A tyrosine, set in a loop beside an arginine, was the most distinctive residue of the site considered here, on a calcium-binding protein from Pseudomonas.

The target sequence was: MNISPTSAPYVPYSLPSLLVSRLHPGRDQSTPDVYSKTYEDGNLTISADYDLQEANTPGIPKRVTINTGNENDRIHIRLGSDNKVTADINGESYPLNLENEKALKTLLIKTNGGNDRVTVDEDVKNTVAIYTGDGDDHVKSGGGLTFAYLGNGDDEASLGSGGGMLEGQGGNDFLTGGLSRYNSLDGGAGNNIMRSGTGGGPDQATHIAGRGDRDTMTSLSGRFSITSSGGASFITTEGKGDIRIGGGKNTINTTSEATLSEKRDSDVITQTDVPAREEI

The starting design, an 89-residue minibinder, was: DDDDIFVIAISPDGEIEYSDDPDDLDIDDDDEVDILDDEQLQEIAEEKSDEFGFEPAPGGLTPAQRRRVKRFVIMTLYAYLDELQEEER

Predicted starting complex, target first:
């Protein structure tokens, strides 16, 4: 008996193919020209890219790139009164004319050296890529898919409701996931702290890659996948997930809901039994 | 197995499973499935090089670059699924 769910969410036909088409735009199209307009103010550069093949709405960029100098920069990404993206950069406001739209309109932020702070409001739904470079940097992402590359230095970053990927790269970093379906935390080298967001539901999922000398990896909410391939790491989890150990002398405090693989005699493992029971 | 592949399966209720090996996936007849080979991953990387923070070489992606491209695809797919659910309201 085939049952067709009438009220359940349904993914349209060929969504993966449609997504690939947007990520990989047809190679046999007439080459759409992309042109850029650049604003410069001292060390600040703001560039807007336009796709002329979609030009029934010329003047609406598909991508905006903000590039600041090696100074300590403070960047706040918000919606303006026209419901389009505005950047507050070091006390000045820059309307970007970028529509607030998931995945199709992107914002790139490059702050280079210096101790930088980038904050994106939760109602900004655009895909954002953030490169903070050298220095001790701080990133708070918003409601859009975010890719943050923190560079060298002791960095701090947290994912908002849009989820995404945080890569600490070098230095001692502090990375926090959000409550969405996908959070990817990679501390890189150094002694890093990586943790899931707290208070999420069963759909929350956090991937943590520990490659440093002494990482602290914590997932107390949602599902998790943890790989520890560095030195002497500390892992604390609750809930369903998997932990894969590739090296070092690790300390693991988890439950019977977790799957441990490739554990070694040098690891110190506490796995608390969580008995099956009926809820009343 | 001469070429690496990346398999993505989406259930009718919007759950995403993915693997480099389709045998790792529990694919039902009702699932939507897409397969990306190395050439397609390379093309995505070339088009989206700014988002990835690297310029792909003509000779192919490194394993680290390939992982980054795959994660980008999956996260972008999640963003589309969330947008579709919001539009139904």

Each variant was made from, and compared with, the parent sequence, meaning the best design up to that point. All structures and outcomes were model predictions, untested by experiment.

When E43Y in the binder's first helix and M75L in its second were introduced, the predicted complex was about as tight as before. An acid became aromatic and a flexible nonpolar side chain became branched. Neither the start nor the variant could be placed reliably on the target, and the mutations were dropped.

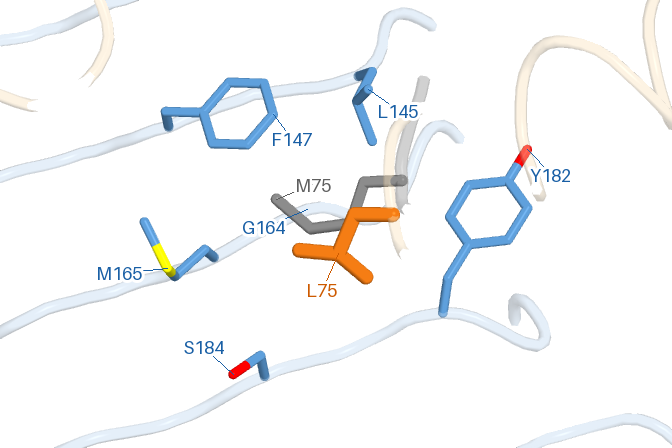
M75L is shown with the old side chain gray, the new one orange, and target residues, including Leu145, Phe147 and Tyr182, blue. Each close-up shows one of several predicted models, with close polar atoms joined by dashes; the text counts only contacts that most of the models share.

The computed effect of D82Y, in the second helix, was detrimental. A small carboxylate gave way to a bulky neutral ring, but without a trustworthy pose, charge and size could not be told apart as causes.

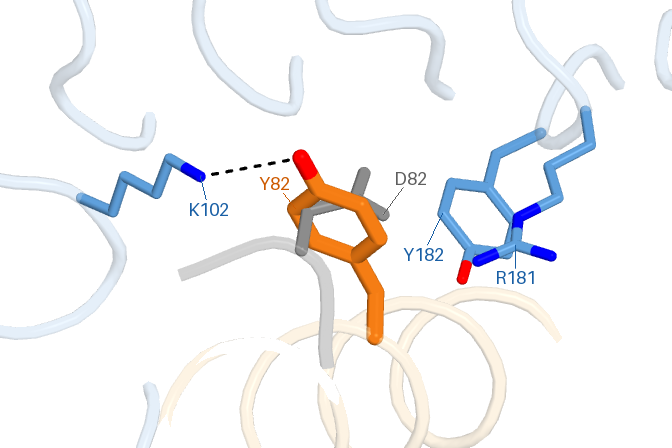
D82Y is shown with target Lys102, Arg181 and Tyr182.

What E47S produced, in the first helix, was essentially unaltered predicted binding. Shortening this side chain and removing its charge left the binder's placement unresolved, and the glutamate stayed.

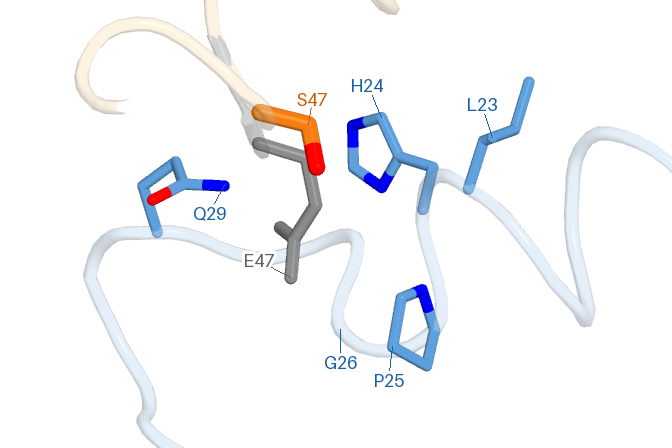
E47S is shown with target Leu23, His24 and Gln29.

Per the model, binding after M75Q moved downward from the parent sequence. Glutamine kept roughly the length of methionine but ended in a polar amide. Since leucine had been tolerated here alongside E43Y, polarity may have been the trouble, though no dependable contacts supported that reading.

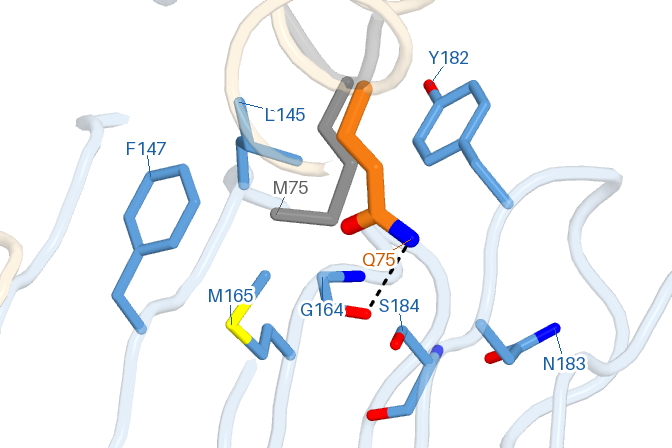
M75Q is shown with target Leu145, Phe147, Met165 and Tyr182.

Checked in silico, Q85W looked like a wash. A large indole near the end of the second helix offered more nonpolar surface, yet the binder still found no well-defined position.

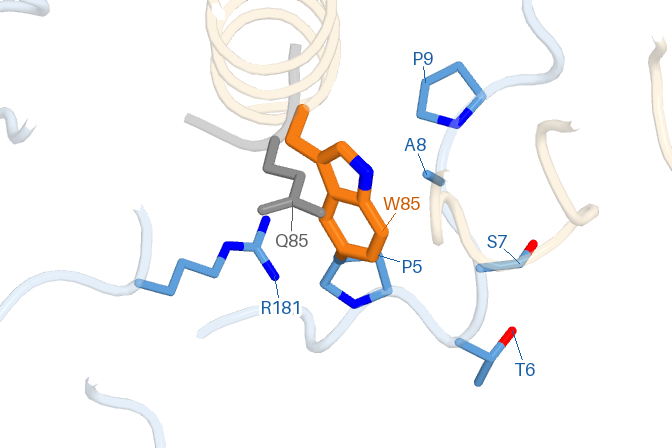
Q85W is shown with target Pro5, Pro9 and Arg181.

The predicted effect of E15M, in the second strand, was that binding got neither stronger nor weaker. The mutation exchanged a charge for a thioether, and the pose remained too uncertain to interpret.

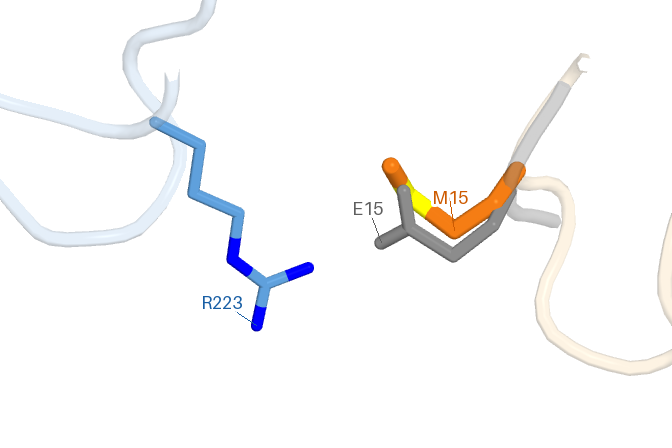
E15M is shown with target Arg223, with the old binder laid onto the new pose.

When M75A was introduced, the modelled complex was tighter, and this variant became the parent sequence. The binder now took a definite pose, with its Ala75 resting against target Leu145, Phe147 and Tyr182. A methyl group probably let the second helix approach this hydrophobic patch closely. That inference fitted the other residues tried here: methionine and leucine were nonpolar but larger, while glutamine was both larger and polar.

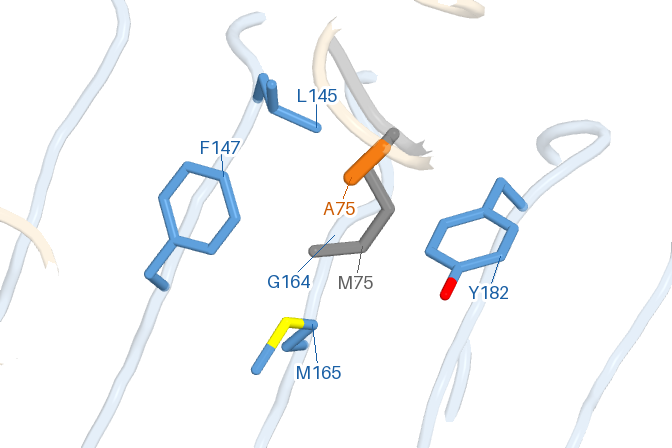
M75A is shown with target Leu145, Phe147 and Tyr182.

The effect of Q40D, in the first helix, on predicted binding was favorable, and it was carried forward. Binder Gln40 had leaned on target His24, whereas Asp40 had no lasting partner, and binder Ala75 lost touch with target Leu145. These contacts did not explain the gain.

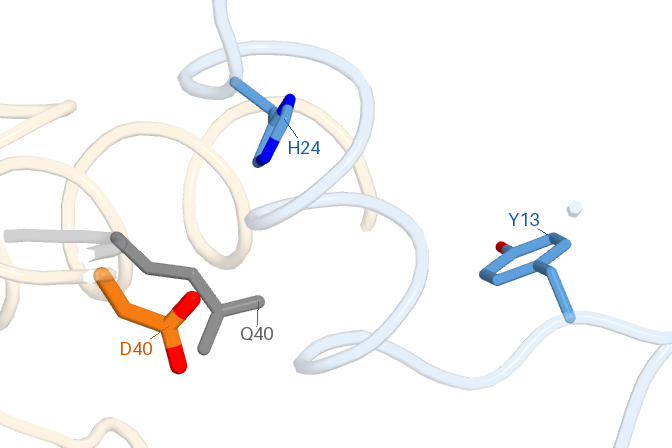
Q40D is shown with target Tyr13 and His24.

What E32Y produced, in the third strand, was weaker predicted binding. Binder Glu32 had lain against target Ser14 and Pro16, while the tyrosine met only Pro16. Aromatic rings often stack well on proline, but this one may have fitted the loop less well than the flexible glutamate.

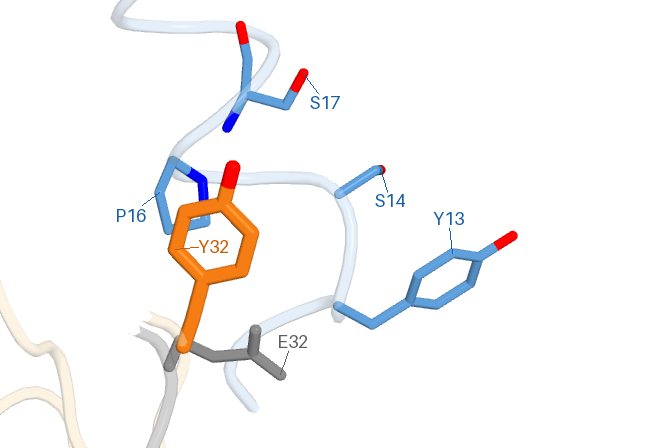
E32Y is shown with target Tyr13, Ser14, Pro16 and Ser17.

Per the model, binding after D82K moved sharply downward. In the parent sequence, binder Asp82 formed a salt bridge with target Arg181; with lysine, the binder no longer had a reliable pose. Reversing the charge probably turned attraction into repulsion. The earlier loss with tyrosine also suggested that the carboxylate mattered.

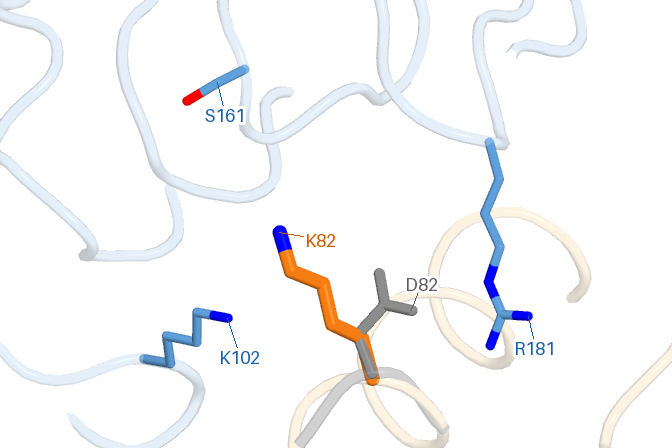
D82K is shown with target Lys102, Ser161 and Arg181, with the variant laid onto the earlier design's pose.

Checked in silico, F72L in the second helix looked like a downgrade. Binder Phe72 had contacted target Phe147, and leucine reached both Phe147 and Met165, but the pose shifted. Binder Leu36 and Lys48 picked up target Leu19 and Leu23, respectively, and binder Phe52 gained a backbone hydrogen bond to target Tyr149. Lost were the salt bridge from binder Glu15 to target Arg223, the backbone hydrogen bond from binder Glu51 to target Tyr131, and the packing of binder Ala75 against target Phe147. The pairing of aromatic rings may have held the helix in a better position.

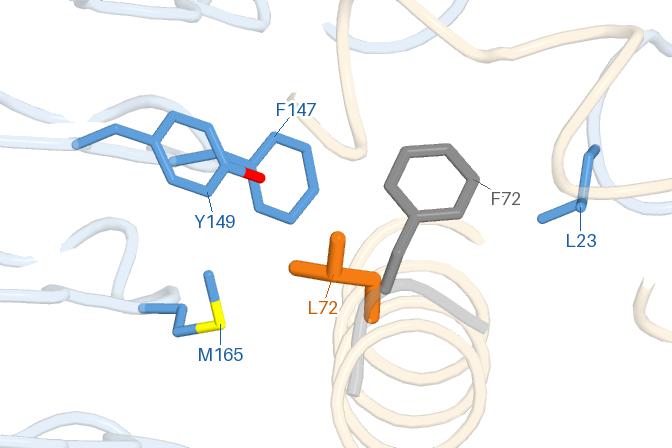
F72L is shown with target Phe147, Tyr149 and Met165.

The expected effect of G14Y with F54I was that binding got neither stronger nor weaker. In the second strand, binder Gly14 had only grazed target Arg181, and Tyr14 made a backbone hydrogen bond to it. Binder loop position 54 had no persistent contact either way. Elsewhere, binder Phe52 gained a backbone hydrogen bond to target Tyr149, while binder Arg71 approached the similarly charged target Arg211. Gains and costs may have cancelled, and neither mutation was kept.

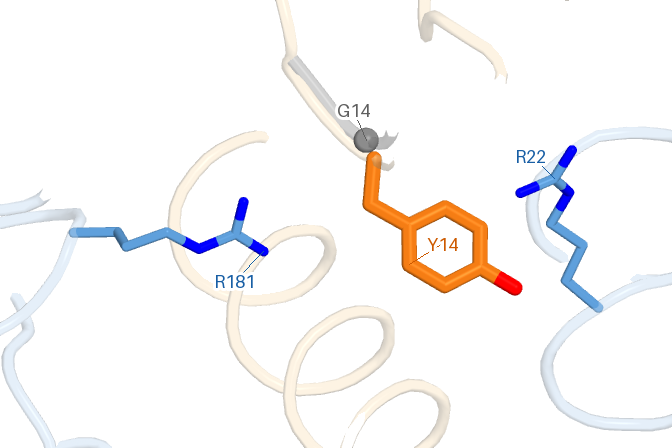
G14Y is shown with target Arg22 and Arg181.

When F52L was introduced at the end of the first helix, the predicted complex was far tighter, giving a new parent sequence. Leucine, like phenylalanine, only brushed target Tyr131 and Tyr149. Binder Lys48 gained contact with target Leu23, and binder Gly53 lost a backbone hydrogen bond to target Tyr131. A smaller side chain perhaps eased the fit, but the contacts did not account for so large a change.

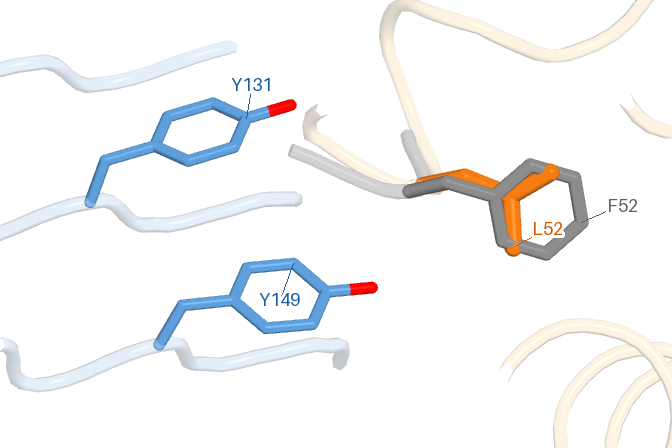
F52L is shown with target Tyr131 and Tyr149.

The modelled effect of D34L in the third strand, together with K48M in the first helix, was favorable, and both were kept. Binder Asp34 had touched target Leu19; in the shifted pose, Leu34 sat against target Leu23. Binder position 48 left that leucine, its methionine settling among target Pro16, Leu104 and Lys105. Binder Glu32 and Leu36 gained target Leu23 and Leu19, respectively, and binder Ile35 formed a backbone hydrogen bond to target Arg22. Meanwhile binder Ile10, Ile44 and Tyr80 parted from target Leu15, His24 and Leu18, respectively. Replacing charges with nonpolar groups plausibly suited this leucine-rich surface, although neither mutation could be credited alone.

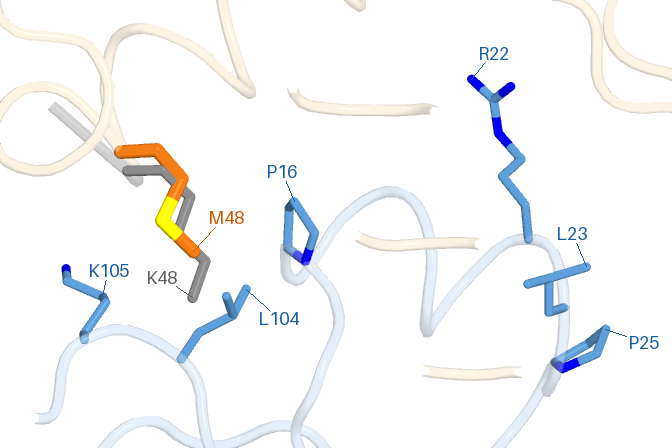
K48M is shown with target Pro16, Leu23, Leu104 and Lys105.

What E51P in the first helix and R71L in the second produced was far weaker predicted binding. Binder Glu51 had formed a salt bridge with target Arg63 and lain against Lys105; proline kept only the backbone hydrogen bond to target Tyr149. Binder Arg71 had paired with target Glu167 and Asp186 and hydrogen-bonded to Ser184; leucine retained just the packing with target Met165 and the backbone hydrogen bond to Tyr182. Binder Ile44 also lost target Leu18 and Leu19. The missing salt bridges, and possibly helix strain from proline, seemed to outweigh any relief as binder Glu15 moved away from target Asp203. The blame could not be divided between the mutations.

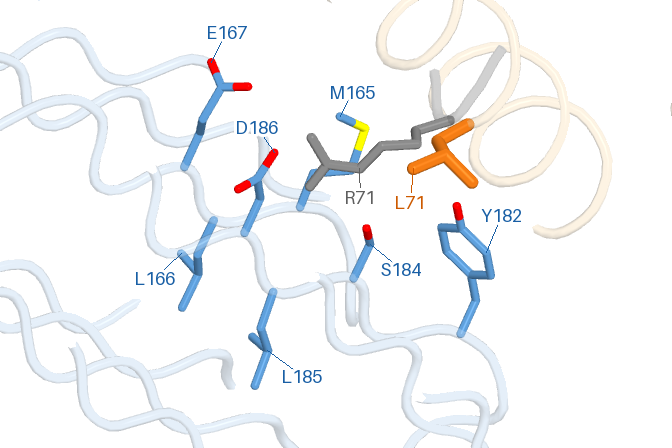
R71L is shown with target Met165, Glu167, Tyr182, Ser184 and Asp186.

Per the model, binding after E51K and I74V moved downward. Binder Lys51 kept the backbone hydrogen bond to target Tyr149 and touched Thr106, but put a positive charge beside target Arg63, where the salt bridge had been. In the second helix, binder Val74 met target Tyr182 as isoleucine had. Binder Ile44 and Met48 lost target Leu19 and Leu104, respectively, and binder Glu47 lost its backbone hydrogen bond to target Lys105. Charge repulsion was a plausible cause, though no variant isolated it.

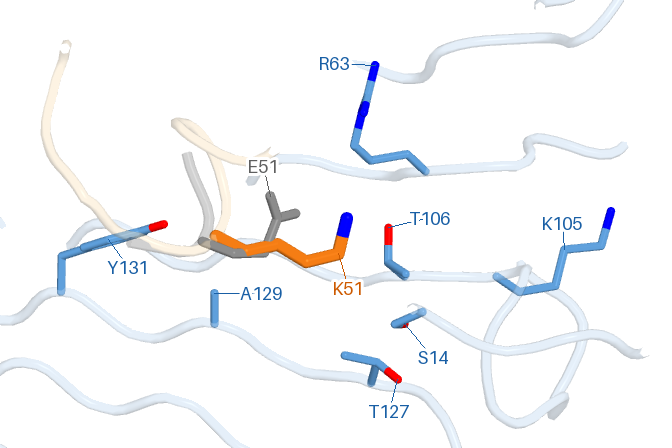
E51K is shown with target Arg63, Lys105, Thr106 and Tyr131.

The best design overall carried M75A, Q40D, F52L, D34L and K48M, and was predicted to bind far better than the start, through a confidently modelled interface.

Its sequence was: DDDDIFVIAISPDGEIEYSDDPDDLDIDDDDEVLILDDEDLQEIAEEMSDELGFEPAPGGLTPAQRRRVKRFVIATLYAYLDELQEEER

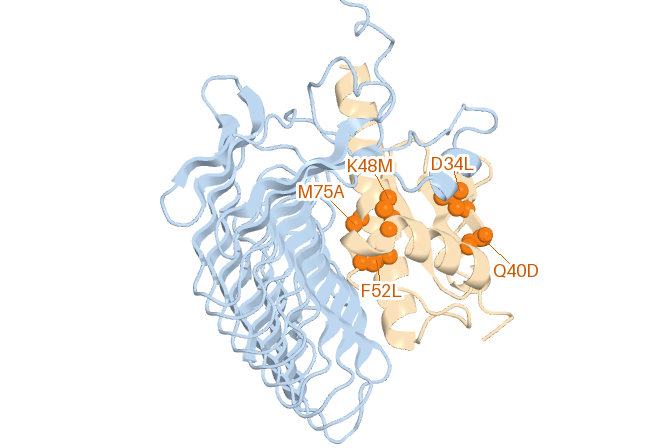
The whole final complex is shown with the target pale blue, the binder pale orange, and side chains that differ from the start as orange spheres.

The predictions favored a binder with closely fitted nonpolar surfaces. On the second helix, this meant a small Ala75 against target Phe147 and Tyr182, with an aromatic binder Phe72 alongside. Nonpolar binder Leu34, Leu36, Ile44, Met48 and Leu77 covered the patch formed by target Leu15, Pro16, Leu18, Leu19, Leu23 and Leu104. At binder position 52, leucine was strongly preferred to phenylalanine, for reasons that stayed unclear.

Around those patches, the predictions favored complementary charges: binder Asp82 facing target Arg181, binder Asp50 and Glu51 facing target Arg63, and binder Arg68 and Arg71 facing target Glu167, with the latter arginine also reaching target Asp186. Binder Asp40, which at first had no partner, paired with target Arg22 in the final complex. The choices to avoid were bulk or polarity at binder position 75, leucine at 72, tyrosine at 32, loss of the acid at 82 and, on the evidence of paired mutations only, disturbing the charges at 51 and 71.